Client: The target is a BrnT family toxin from Acetobacteraceae, possibly one domain of it: MIQPVPLRDYSVFTDEGLFSAYYIAYTIRMRYDWDDTKRAANIAKHGVDFTAAEDFEWDVALVIASHSATEPRLVGIAPIRRRLHVLVYSIETRIVRIISLRKANRREAKLYEAQT

My starting binder is an antibody Fv: VH: QVQLVQSGAEVKKPGASVKVSCKASGYTFTVISMHWVRQAPGQGLEWMGEIDLENDVANYNEKFNTRVTMTRDTSTSTVYMELSSLRSEDTAVYYCVLLNDEDDETYFDYWGQGTTVTVSS VL: DIQLTQSPSFLSASVGDRVTITCSASTSIDYLEWYQQKPGKAPKLLIYTVSKLASGVPSRFSGSGSGTEFTLTISSLQPEDFATYYCHQLFGYTSTFGQGTKLEIK

Co-folded model of the target and the binder:
Amino acid sequence: MIQPVPLRDYSVFTDEGLFSAYYIAYTIRMRYDWDDTKRAANIAKHGVDFTAAEDFEWDVALVIASHSATEPRLVGIAPIRRRLHVLVYSIETRIVRIISLRKANRREAKLYEAQT
Amino acid sequence: QVQLVQSGAEVKKPGASVKVSCKASGYTFTVISMHWVRQAPGQGLEWMGEIDLENDVANYNEKFNTRVTMTRDTSTSTVYMELSSLRSEDTAVYYCVLLNDEDDETYFDYWGQGTTVTVSS
Amino acid sequence: DIQLTQSPSFLSASVGDRVTITCSASTSIDYLEWYQQKPGKAPKLLIYTVSKLASGVPSRFSGSGSGTEFTLTISSLQPEDFATYYCHQLFGYTSTFGQGTKLEIK
């Protein structure tokens, strides 16, 4: 019998030796939310619409935890249409709330390359 | 044109906290990052951390990670650095500094005047 | 973290001398800055991106290097150049300074 094994999910709270077949569901589109005033400001400041986050490549993203005093925030660095971007967000109940989105600078690109 | 003005000197006892302010003028506060660098007497420069002035993301030197907090008040164009559980070795001059971080040009451009913090019993 | 080690830590020289200060990084880096600091003052940028002269800095200052080894050179030392010099790098969201080189009059 030659059958592919079904996808498995593992909790990996331990070491790397275990393939935590974490499939965070990249086949399921992320749900996004944002403040419309921040969206407009982001376009004016960075030339990037928050809707571009739909093309953010989470499966190859570098994610960094933040020390924000107001609420937990995460920094994701990944390609959008072959150009590295930096997404600042919070996440609750599988909804990504976007705070800012911009093209990565050269320093951030170097960090991404070194970590991936 | 851009100026960074820091709060005045502080004298603290071990175990206390200190909160140093840095007010930026002549520049929009929400578009760049503010860094903090300290210098103990007779010693070199030590990077403490940064806060992004658009999104409040902070990154701290691991040495200070459990004791330092950086925050901002956009309405007053002021950034704060708070260091808790002070020790005598925290005696230093503390500088706020703006990072110029355009593509090929990353450097500390504008420095505050420094704030002397003295920790003694 | 990337470590920066300066050499020498202390240097005594005369006006008119050519001075070279070295900065060694624990891993290869692409960008390095040099700062000058006089007693009681905040540091001042001299060189950025390894070799680019900051605005208002005299042409007697120059920077060079690549990989893990970098130098700051003062071609003809002037009285106002007696100061402490720091190399600096920023990688990702963290930065590091060298321990400093104090340049004194002989």
């Amino acid at each position: 019998m030659i059958q592919p094994v079904p996808l498995r999910d593992y909790s990996v709270f331990t070491d790397e030796g275990l393939f935590s077949a974490y499939y965070i569901a990249y086949t399921i589109r992320m749900r996004y939310d944002w403040d419309d005033t921040k969206r407009a400001a982001n376009i004016a400041k960075h030339g990037v619409d928050f809707t571009a986050a739909e093309d953010f490549e989470w499966d190859v993203a570098l994610v960094i935890a933040s020390h924000s005093a107001t609420e937990p925030r995460l920094v994701g660095i990944a390609p959008i249409r072959r150009r590295l971007h930096v997404l600042v967000y919070s996440i609750e109940t599988r909804i990504v709330r976007i705070i800012s989105l911009r093209k990565a600078n050269r320093r951030e690109a170097k960090l991404y390359e070194a970590q991936t | 044109q851009v100026q960074l003005v820091q709060s005045g000197a502080e004298v603290k006892k071990p175990g206390a906290s200190v909160k140093v302010s840095c007010k930026a003028s002549g520049y929009t506060f929400t578009v760049i990052s503010m860094h903090w660098v300290r210098q103990a007497p007779g010693q070199g420069l030590e990077w403490m951390g940064e806060i992004d002035l658009e999104n409040d993301v902070a990154n701290y030197n691991e040495k200070f990670n459990t004791r330092v907090t950086m925050t901002r008040d956009t309405s007053t164009s002021t950034v704060y650095m708070e260091l808790s559980s002070l020790r005598s070795e925290d005696t230093a001059v503390y500088y706020c500094v703006l990072l110029n971080d355009e593509d090929d040009e990353t450097y500390f451009d504008y420095w505050g005047q420094g704030t002397t913090v003295t920790v003694s019993s | 973290d990337i470590q920066l080690t300066q050499s020498p830590s202390f240097l005594s020289a005369s006006v008119g001398d050519r001075v070279t200060i070295t900065c060694s990084a624990s891993t290869s880096i692409d960008y390095l800055e040099w700062y000058q600091q006089k007693p009681g003052k905040a540091p001042k940028l001299l060189i950025y991106t390894v070799s680019k002269l900051a605005s208002g800095v005299p042409s007697r200052f120059s920077g060079s290097g690549s990989g893990t080894e970098f130098t700051l050179t003062i071609s003809s030392l002037q009285p106002e150049d007696f100061a402490t010099y720091y190399c600096h790098q920023l990688f990702g969201y963290t930065s590091t300074f060298g321990q400093g080189t104090k340049l004194e009059i002989k």

Where does it sit?

Consultant: The site spans helical residues (Lys45, His46 and much of Arg106 to Ala114), strands bearing Val75, Val88 and Arg102, and loops bearing His67 and Asn105. Binder residues are marked HC or LC, for heavy or light chain, and numbered sequentially along each; unmarked residues are the target's. Every structure and binding effect here is computed, not measured.

Client: Take HC Glu54Asp with HC Leu99Gln. The glutamate rests on Lys45 and hydrogen-bonds to His46; the leucine grazes Arg107. Against the reference, our best design so far, is binding expected to rise or fall?

Consultant: Fall, most likely. The aspartate adds a salt bridge to Lys45 and the glutamine hydrogen-bonds to Arg107, so the contacts don't explain it.

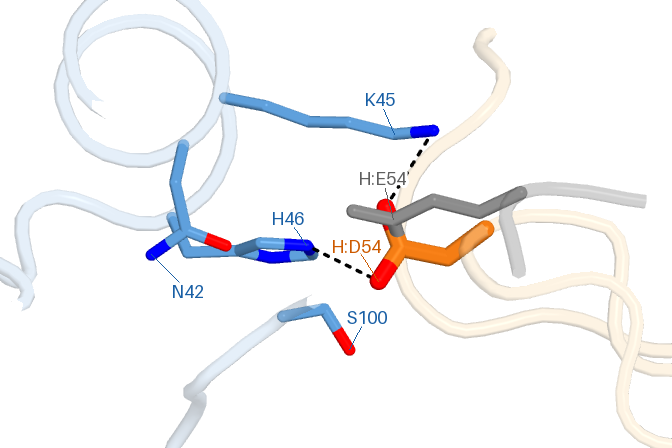
HC Glu54Asp near Lys45 and His46, with the old side chain gray, the new orange and target residues blue. These views use one predicted model apiece and draw its polar contacts as dashes; the text counts only contacts that most of the models share.

Client: Does combining HC Glu54Asp, HC Asn55Asp and HC Ala58Pro weaken or strengthen the modelled association? The asparagine touches Arg73 and Val88, and the alanine forms a backbone-to-backbone hydrogen bond with His67.

Consultant: It is predicted to weaken it greatly, with no dependable placement on the target. Proline lacks a backbone NH and may disrupt the His67 pairing; a charge beside Val88 could also hurt.

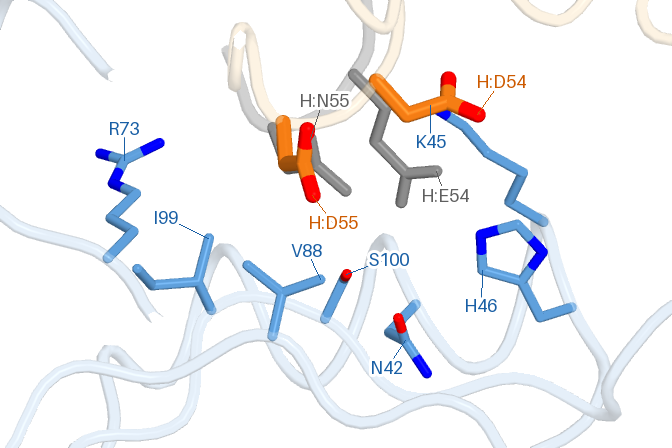
HC Glu54Asp and HC Asn55Asp near Lys45, His46, Arg73 and Val88, overlaid on the reference pose.

Client: HC Asp56 brushes Ser68 and Arg73, while LC Leu90 and LC Gly92 contact Arg107. True or false: HC Asp56Asn, LC Leu90Asp and LC Gly92Trp are predicted to strengthen binding.

Consultant: False; predicted binding is far weaker and the pose uncertain. Tryptophan may not fit where glycine's backbone hydrogen-bonds to Arg107.

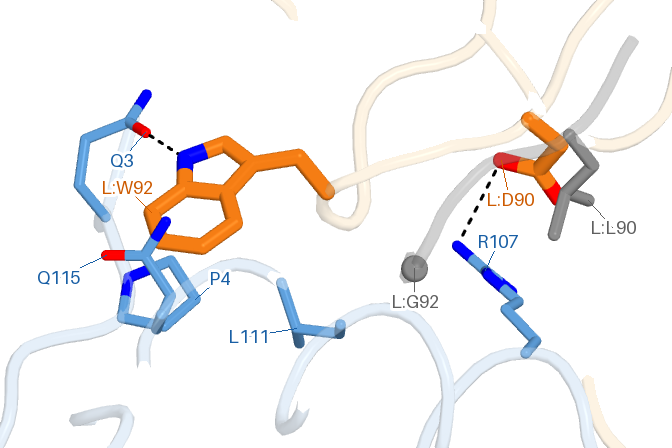
LC Gly92Trp and LC Leu90Asp near Arg107 and Leu111.

Client: Would HC Ser33Thr, HC Ala58Lys, HC Asp103Ser and HC Thr106Asp be expected to raise or lower binding? The alanine pairs with His67, the threonine skims Arg107, and the others lack steady contacts.

Consultant: Raise it, most likely, so this mutant becomes the reference. The lysine keeps the pairing and adds backbone hydrogen bonding with Ser66 and His67. HC Asp106 packs against Arg107, HC Thr33 grazes it, and HC Glu50 gains a salt bridge to it; HC Ser103 stays clear. Fuller engagement of both patches may explain the gain.

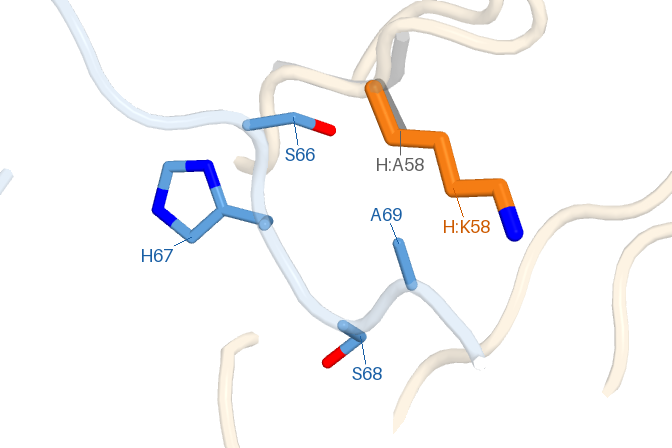
HC Ala58Lys beside Ser66 and His67.

Client: Do HC Asp101Gly, HC Asp104Val, LC Leu90Arg and LC Phe91Asp weaken or strengthen the computed association? In order, the old residues graze Asn105, contact Arg106, lean on Arg107, and cover Lys110 and Leu111.

Consultant: They weaken it sharply in the predictions. LC Asp91 forms a salt bridge with Lys110 but abandons Leu111. LC Arg90 puts positive charge beside Arg107, which loses its bridge to HC Glu50. Repulsion, lost packing and two fewer HC acids are all plausible causes.

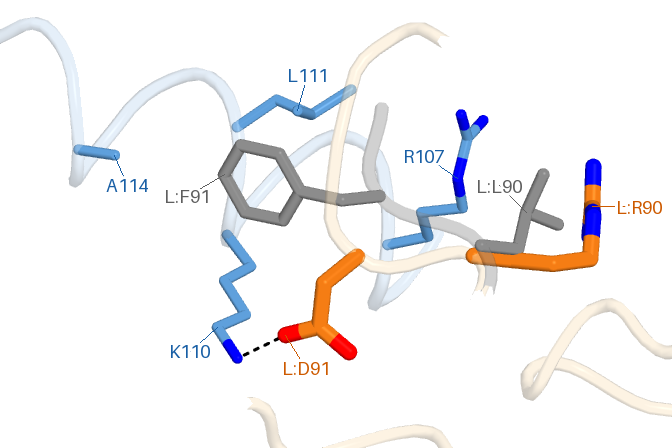
LC Phe91Asp and LC Leu90Arg near Arg107, Lys110 and Leu111.

Client: HC Glu54 now salt-bridges Lys45, HC Leu99 grazes Arg107, and LC Phe91 covers Lys110 and Leu111. True or false: HC Glu54Arg, HC Leu99Glu and LC Phe91Leu strengthen predicted binding.

Consultant: False; much weaker binding is expected, with no reliable pose. The arginine would face Lys45 and Arg102, making repulsion one suspect.

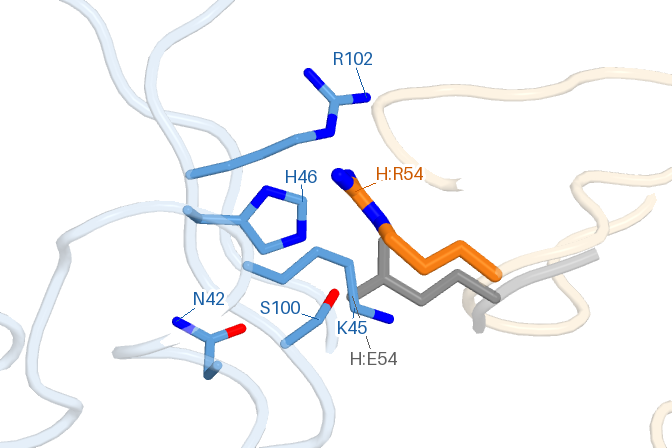
HC Glu54Arg near Lys45, His46 and Arg102, overlaid on the reference pose.

Client: Are HC Asp52Phe, HC Glu54Asp and LC Tyr31Asp predicted to raise or lower binding? The aspartate has no steady partner, the glutamate holds Lys45 and His46, and the tyrosine lies against Arg106 and Lys110.

Consultant: Raise it, by prediction, and this mutant takes over as reference. LC Asp31 salt-bridges both Arg106 and Lys110, HC Asp54 bridges to Arg102, and HC Phe52 lightly touches Arg102, Asn105, Arg107 and Glu108. Better charge pairing probably helps, though HC Glu54Asp also appeared in two losing mutants.

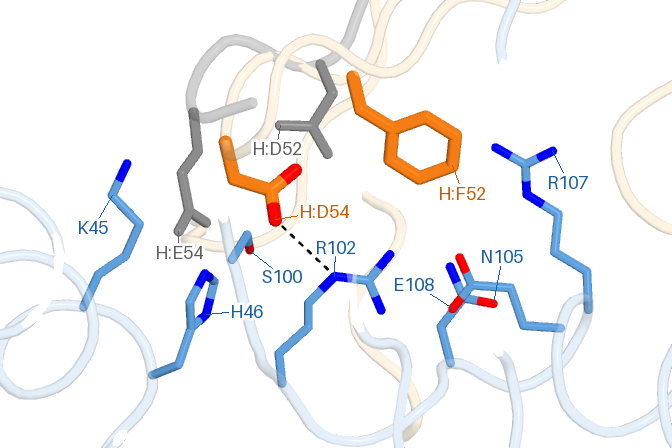
HC Glu54Asp and HC Asp52Phe near His46, Arg102 and Arg107.

Client: Besides those light contacts of HC Phe52, HC Lys58 holds Ser66 and His67, and LC Phe91 covers Lys110, Leu111 and Ala114. Do HC Phe52Asp, HC Lys58Thr and LC Phe91Tyr weaken or strengthen the modelled association?

Consultant: They are expected to weaken it. HC Asp52 takes the Arg102 salt bridge while HC Asp54 switches to Lys45. The threonine keeps the backbone pairing but stops packing on His67, and the tyrosine loses Ala114. Reduced packing may outweigh the extra bridge.

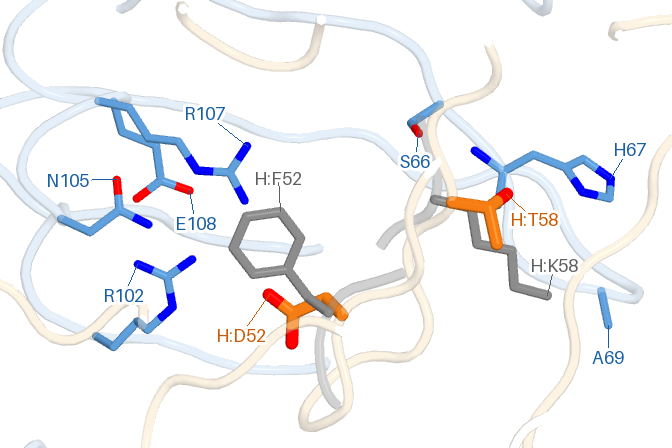
HC Lys58Thr and HC Phe52Asp near Ser66, His67 and Arg102.

Client: HC Thr30 rests on Lys45, and HC Lys58 on His67. True or false: HC Thr30Ser with HC Lys58Gly is expected to strengthen binding.

Consultant: False; predicted binding is essentially unchanged, so the reference stays. The serine only skims Lys45, but the glycine retains the His67 backbone bond. That bond may matter more than the side chain, though new contacts elsewhere could compensate.

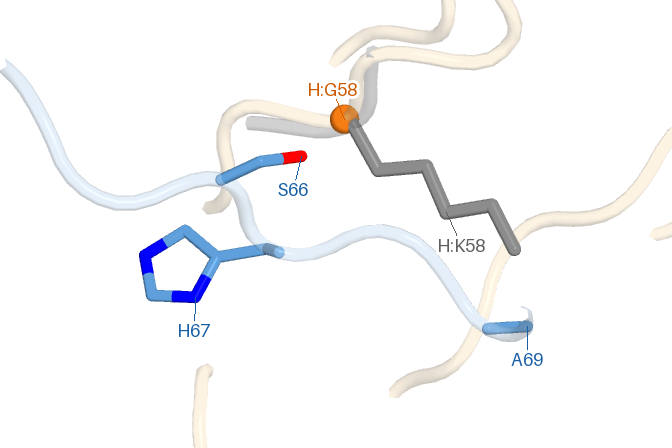
HC Lys58Gly beside Ser66 and His67.

Client: Would HC Glu102Val, LC Thr49Tyr and LC Leu90Tyr be expected to raise or lower binding? The first two residues just brush Asn105 and Arg106, respectively; the leucine packs against Arg107.

Consultant: Lower it a great deal, most likely. The tyrosines pack against Arg106 and Arg107, but HC Asp101 loses its hydrogen bonds to Asn105, and Arg107 trades HC Glu50 for LC Glu33. The bulkier rings may unsettle this polar network.

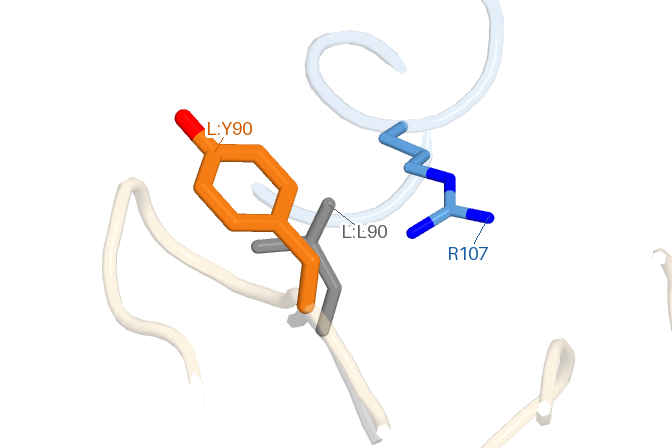
LC Leu90Tyr beside Arg107.

Client: Do HC Phe52Leu, HC Asp54Thr, HC Asn55Ile and LC Phe91Leu weaken or strengthen the computed association? The HC residues touch Arg102, His46, Arg73 and Val88, among others; the LC ring covers Lys110, Leu111 and Ala114.

Consultant: They are predicted to weaken it severely, leaving no trustworthy pose. Threonine cannot salt-bridge Arg102, and both rings are gone, but these effects can't be separated.

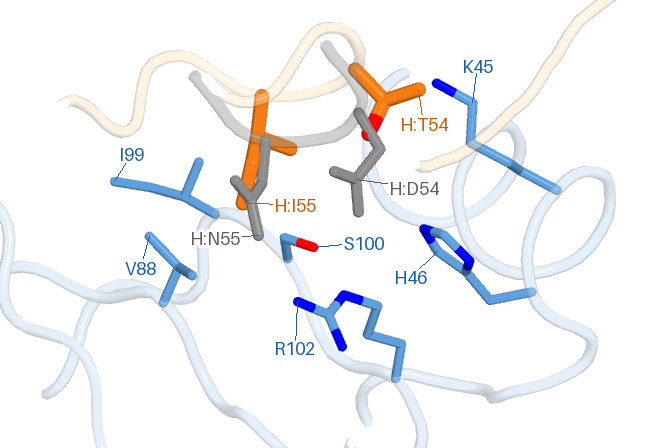
HC Asn55Ile and HC Asp54Thr near His46, Val88 and Arg102, overlaid on the reference pose.

Client: HC Phe52 grazes Arg102 and its neighbors, LC Asp30 salt-bridges Lys110, and LC Leu90 meets Arg107. True or false: HC Phe52Ser, LC Asp30Asn and LC Leu90Phe strengthen predicted binding.

Consultant: False; modelled binding drops steeply. The serine has no steady contact, the asparagine bonds only to Lys110's backbone, and HC Asp54 leaves Arg102 for Lys45. LC Phe90 still packs against Arg107, so lost charge pairing may be part of the cause.

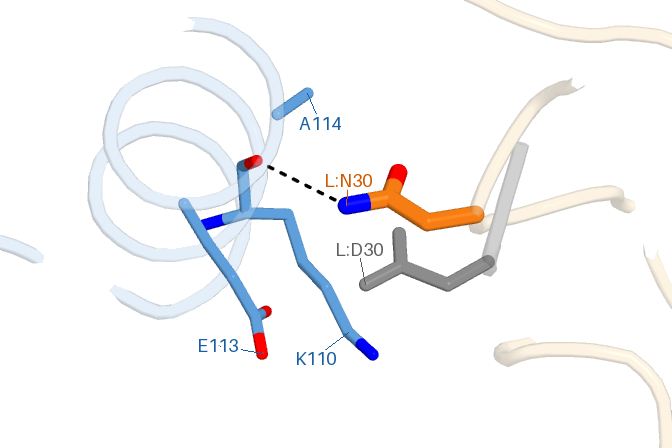
LC Asp30Asn near Lys110, with the reference binder overlaid on the new pose.

Client: Are HC Leu99Gln and LC Thr94Arg predicted to raise or lower binding? Neither old residue has a steady contact now.

Consultant: Raise it, most likely, giving a new reference. The glutamine only grazes Arg107, and the arginine His67. However, HC Thr33 and HC Asp106 engage Arg107 more closely and HC Asp104 gains a backbone hydrogen bond to Arg106, although LC Asp31 loses Lys110. The benefit may be indirect, and HC Leu99Gln was also in an earlier losing mutant.

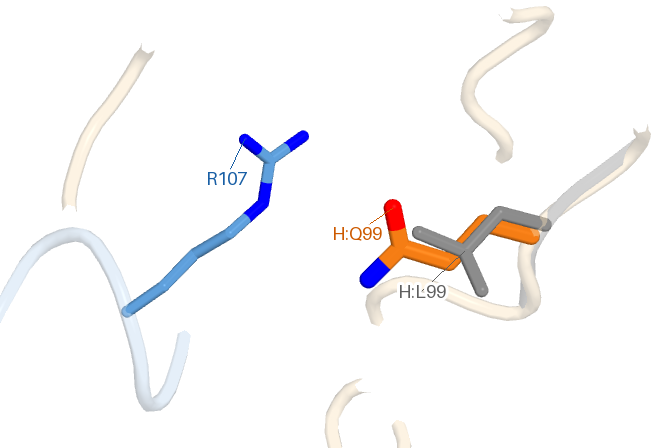
HC Leu99Gln beside Arg107.

Client: Do HC Val57Leu, HC Asp101Gly and LC Leu90Tyr weaken or strengthen the modelled association? The valine sits on Val75 and Val88, the aspartate bonds to Asn105 and Arg107, and the leucine packs against Arg107.

Consultant: They weaken it greatly, by prediction. HC Leu57 exchanges Val88 for Ser66, and the glycine keeps only a backbone bond to Asn105. Arg107 gains bonds to LC Tyr90's backbone and HC Asp106 but loses HC Asp101, HC Glu50 and HC Thr33, probably a poor trade.

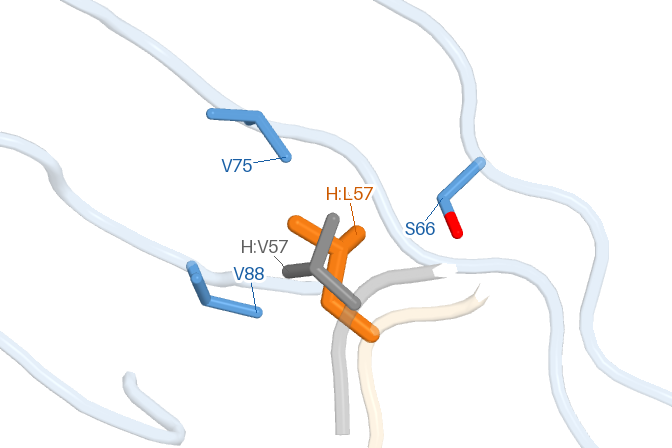
HC Val57Leu near Ser66, Val75 and Val88.

Client: Which design comes out best?

Consultant: The one carrying HC Ser33Thr, Asp52Phe, Glu54Asp, Ala58Lys, Leu99Gln, Asp103Ser and Thr106Asp, plus LC Tyr31Asp and Thr94Arg. It is predicted to bind far better than the start, with a confidently modelled interface: VH: QVQLVQSGAEVKKPGASVKVSCKASGYTFTVITMHWVRQAPGQGLEWMGEIFLDNDVKNYNEKFNTRVTMTRDTSTSTVYMELSSLRSEDTAVYYCVLQNDESDEDYFDYWGQGTTVTVSS VL: DIQLTQSPSFLSASVGDRVTITCSASTSIDDLEWYQQKPGKAPKLLIYTVSKLASGVPSRFSGSGSGTEFTLTISSLQPEDFATYYCHQLFGYRSTFGQGTKLEIK

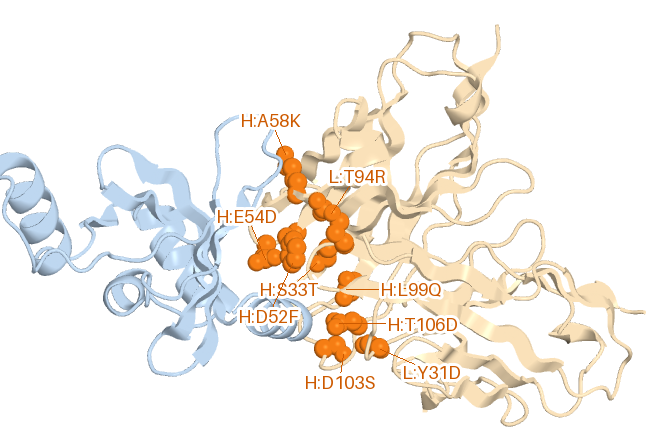
The final complex, with the target pale blue, the binder pale orange and changed side chains as orange spheres.

Client: So what does this target want?

Consultant: The predictions favor acids facing its basic residues: HC Glu50 and HC Asp101 at Arg107, HC Asp54 at Arg102, HC Asp106 and LC Asp31 at Arg106, and LC Asp30 at Lys110. They also favor nonpolar packing, with HC Val57 on Val75 and Val88, and LC Phe91 and LC Tyr93 on Leu111. Backbone hydrogen bonds from HC 58 to His67 and LC Gly92 to Arg107 round out the interface.

They discourage proline at HC 58, bulk at LC 92, arginine at HC 54, and replacing HC Asn55, HC Asp101, LC Leu90 or LC Phe91. Since every swap came with others, these preferences remain inferences.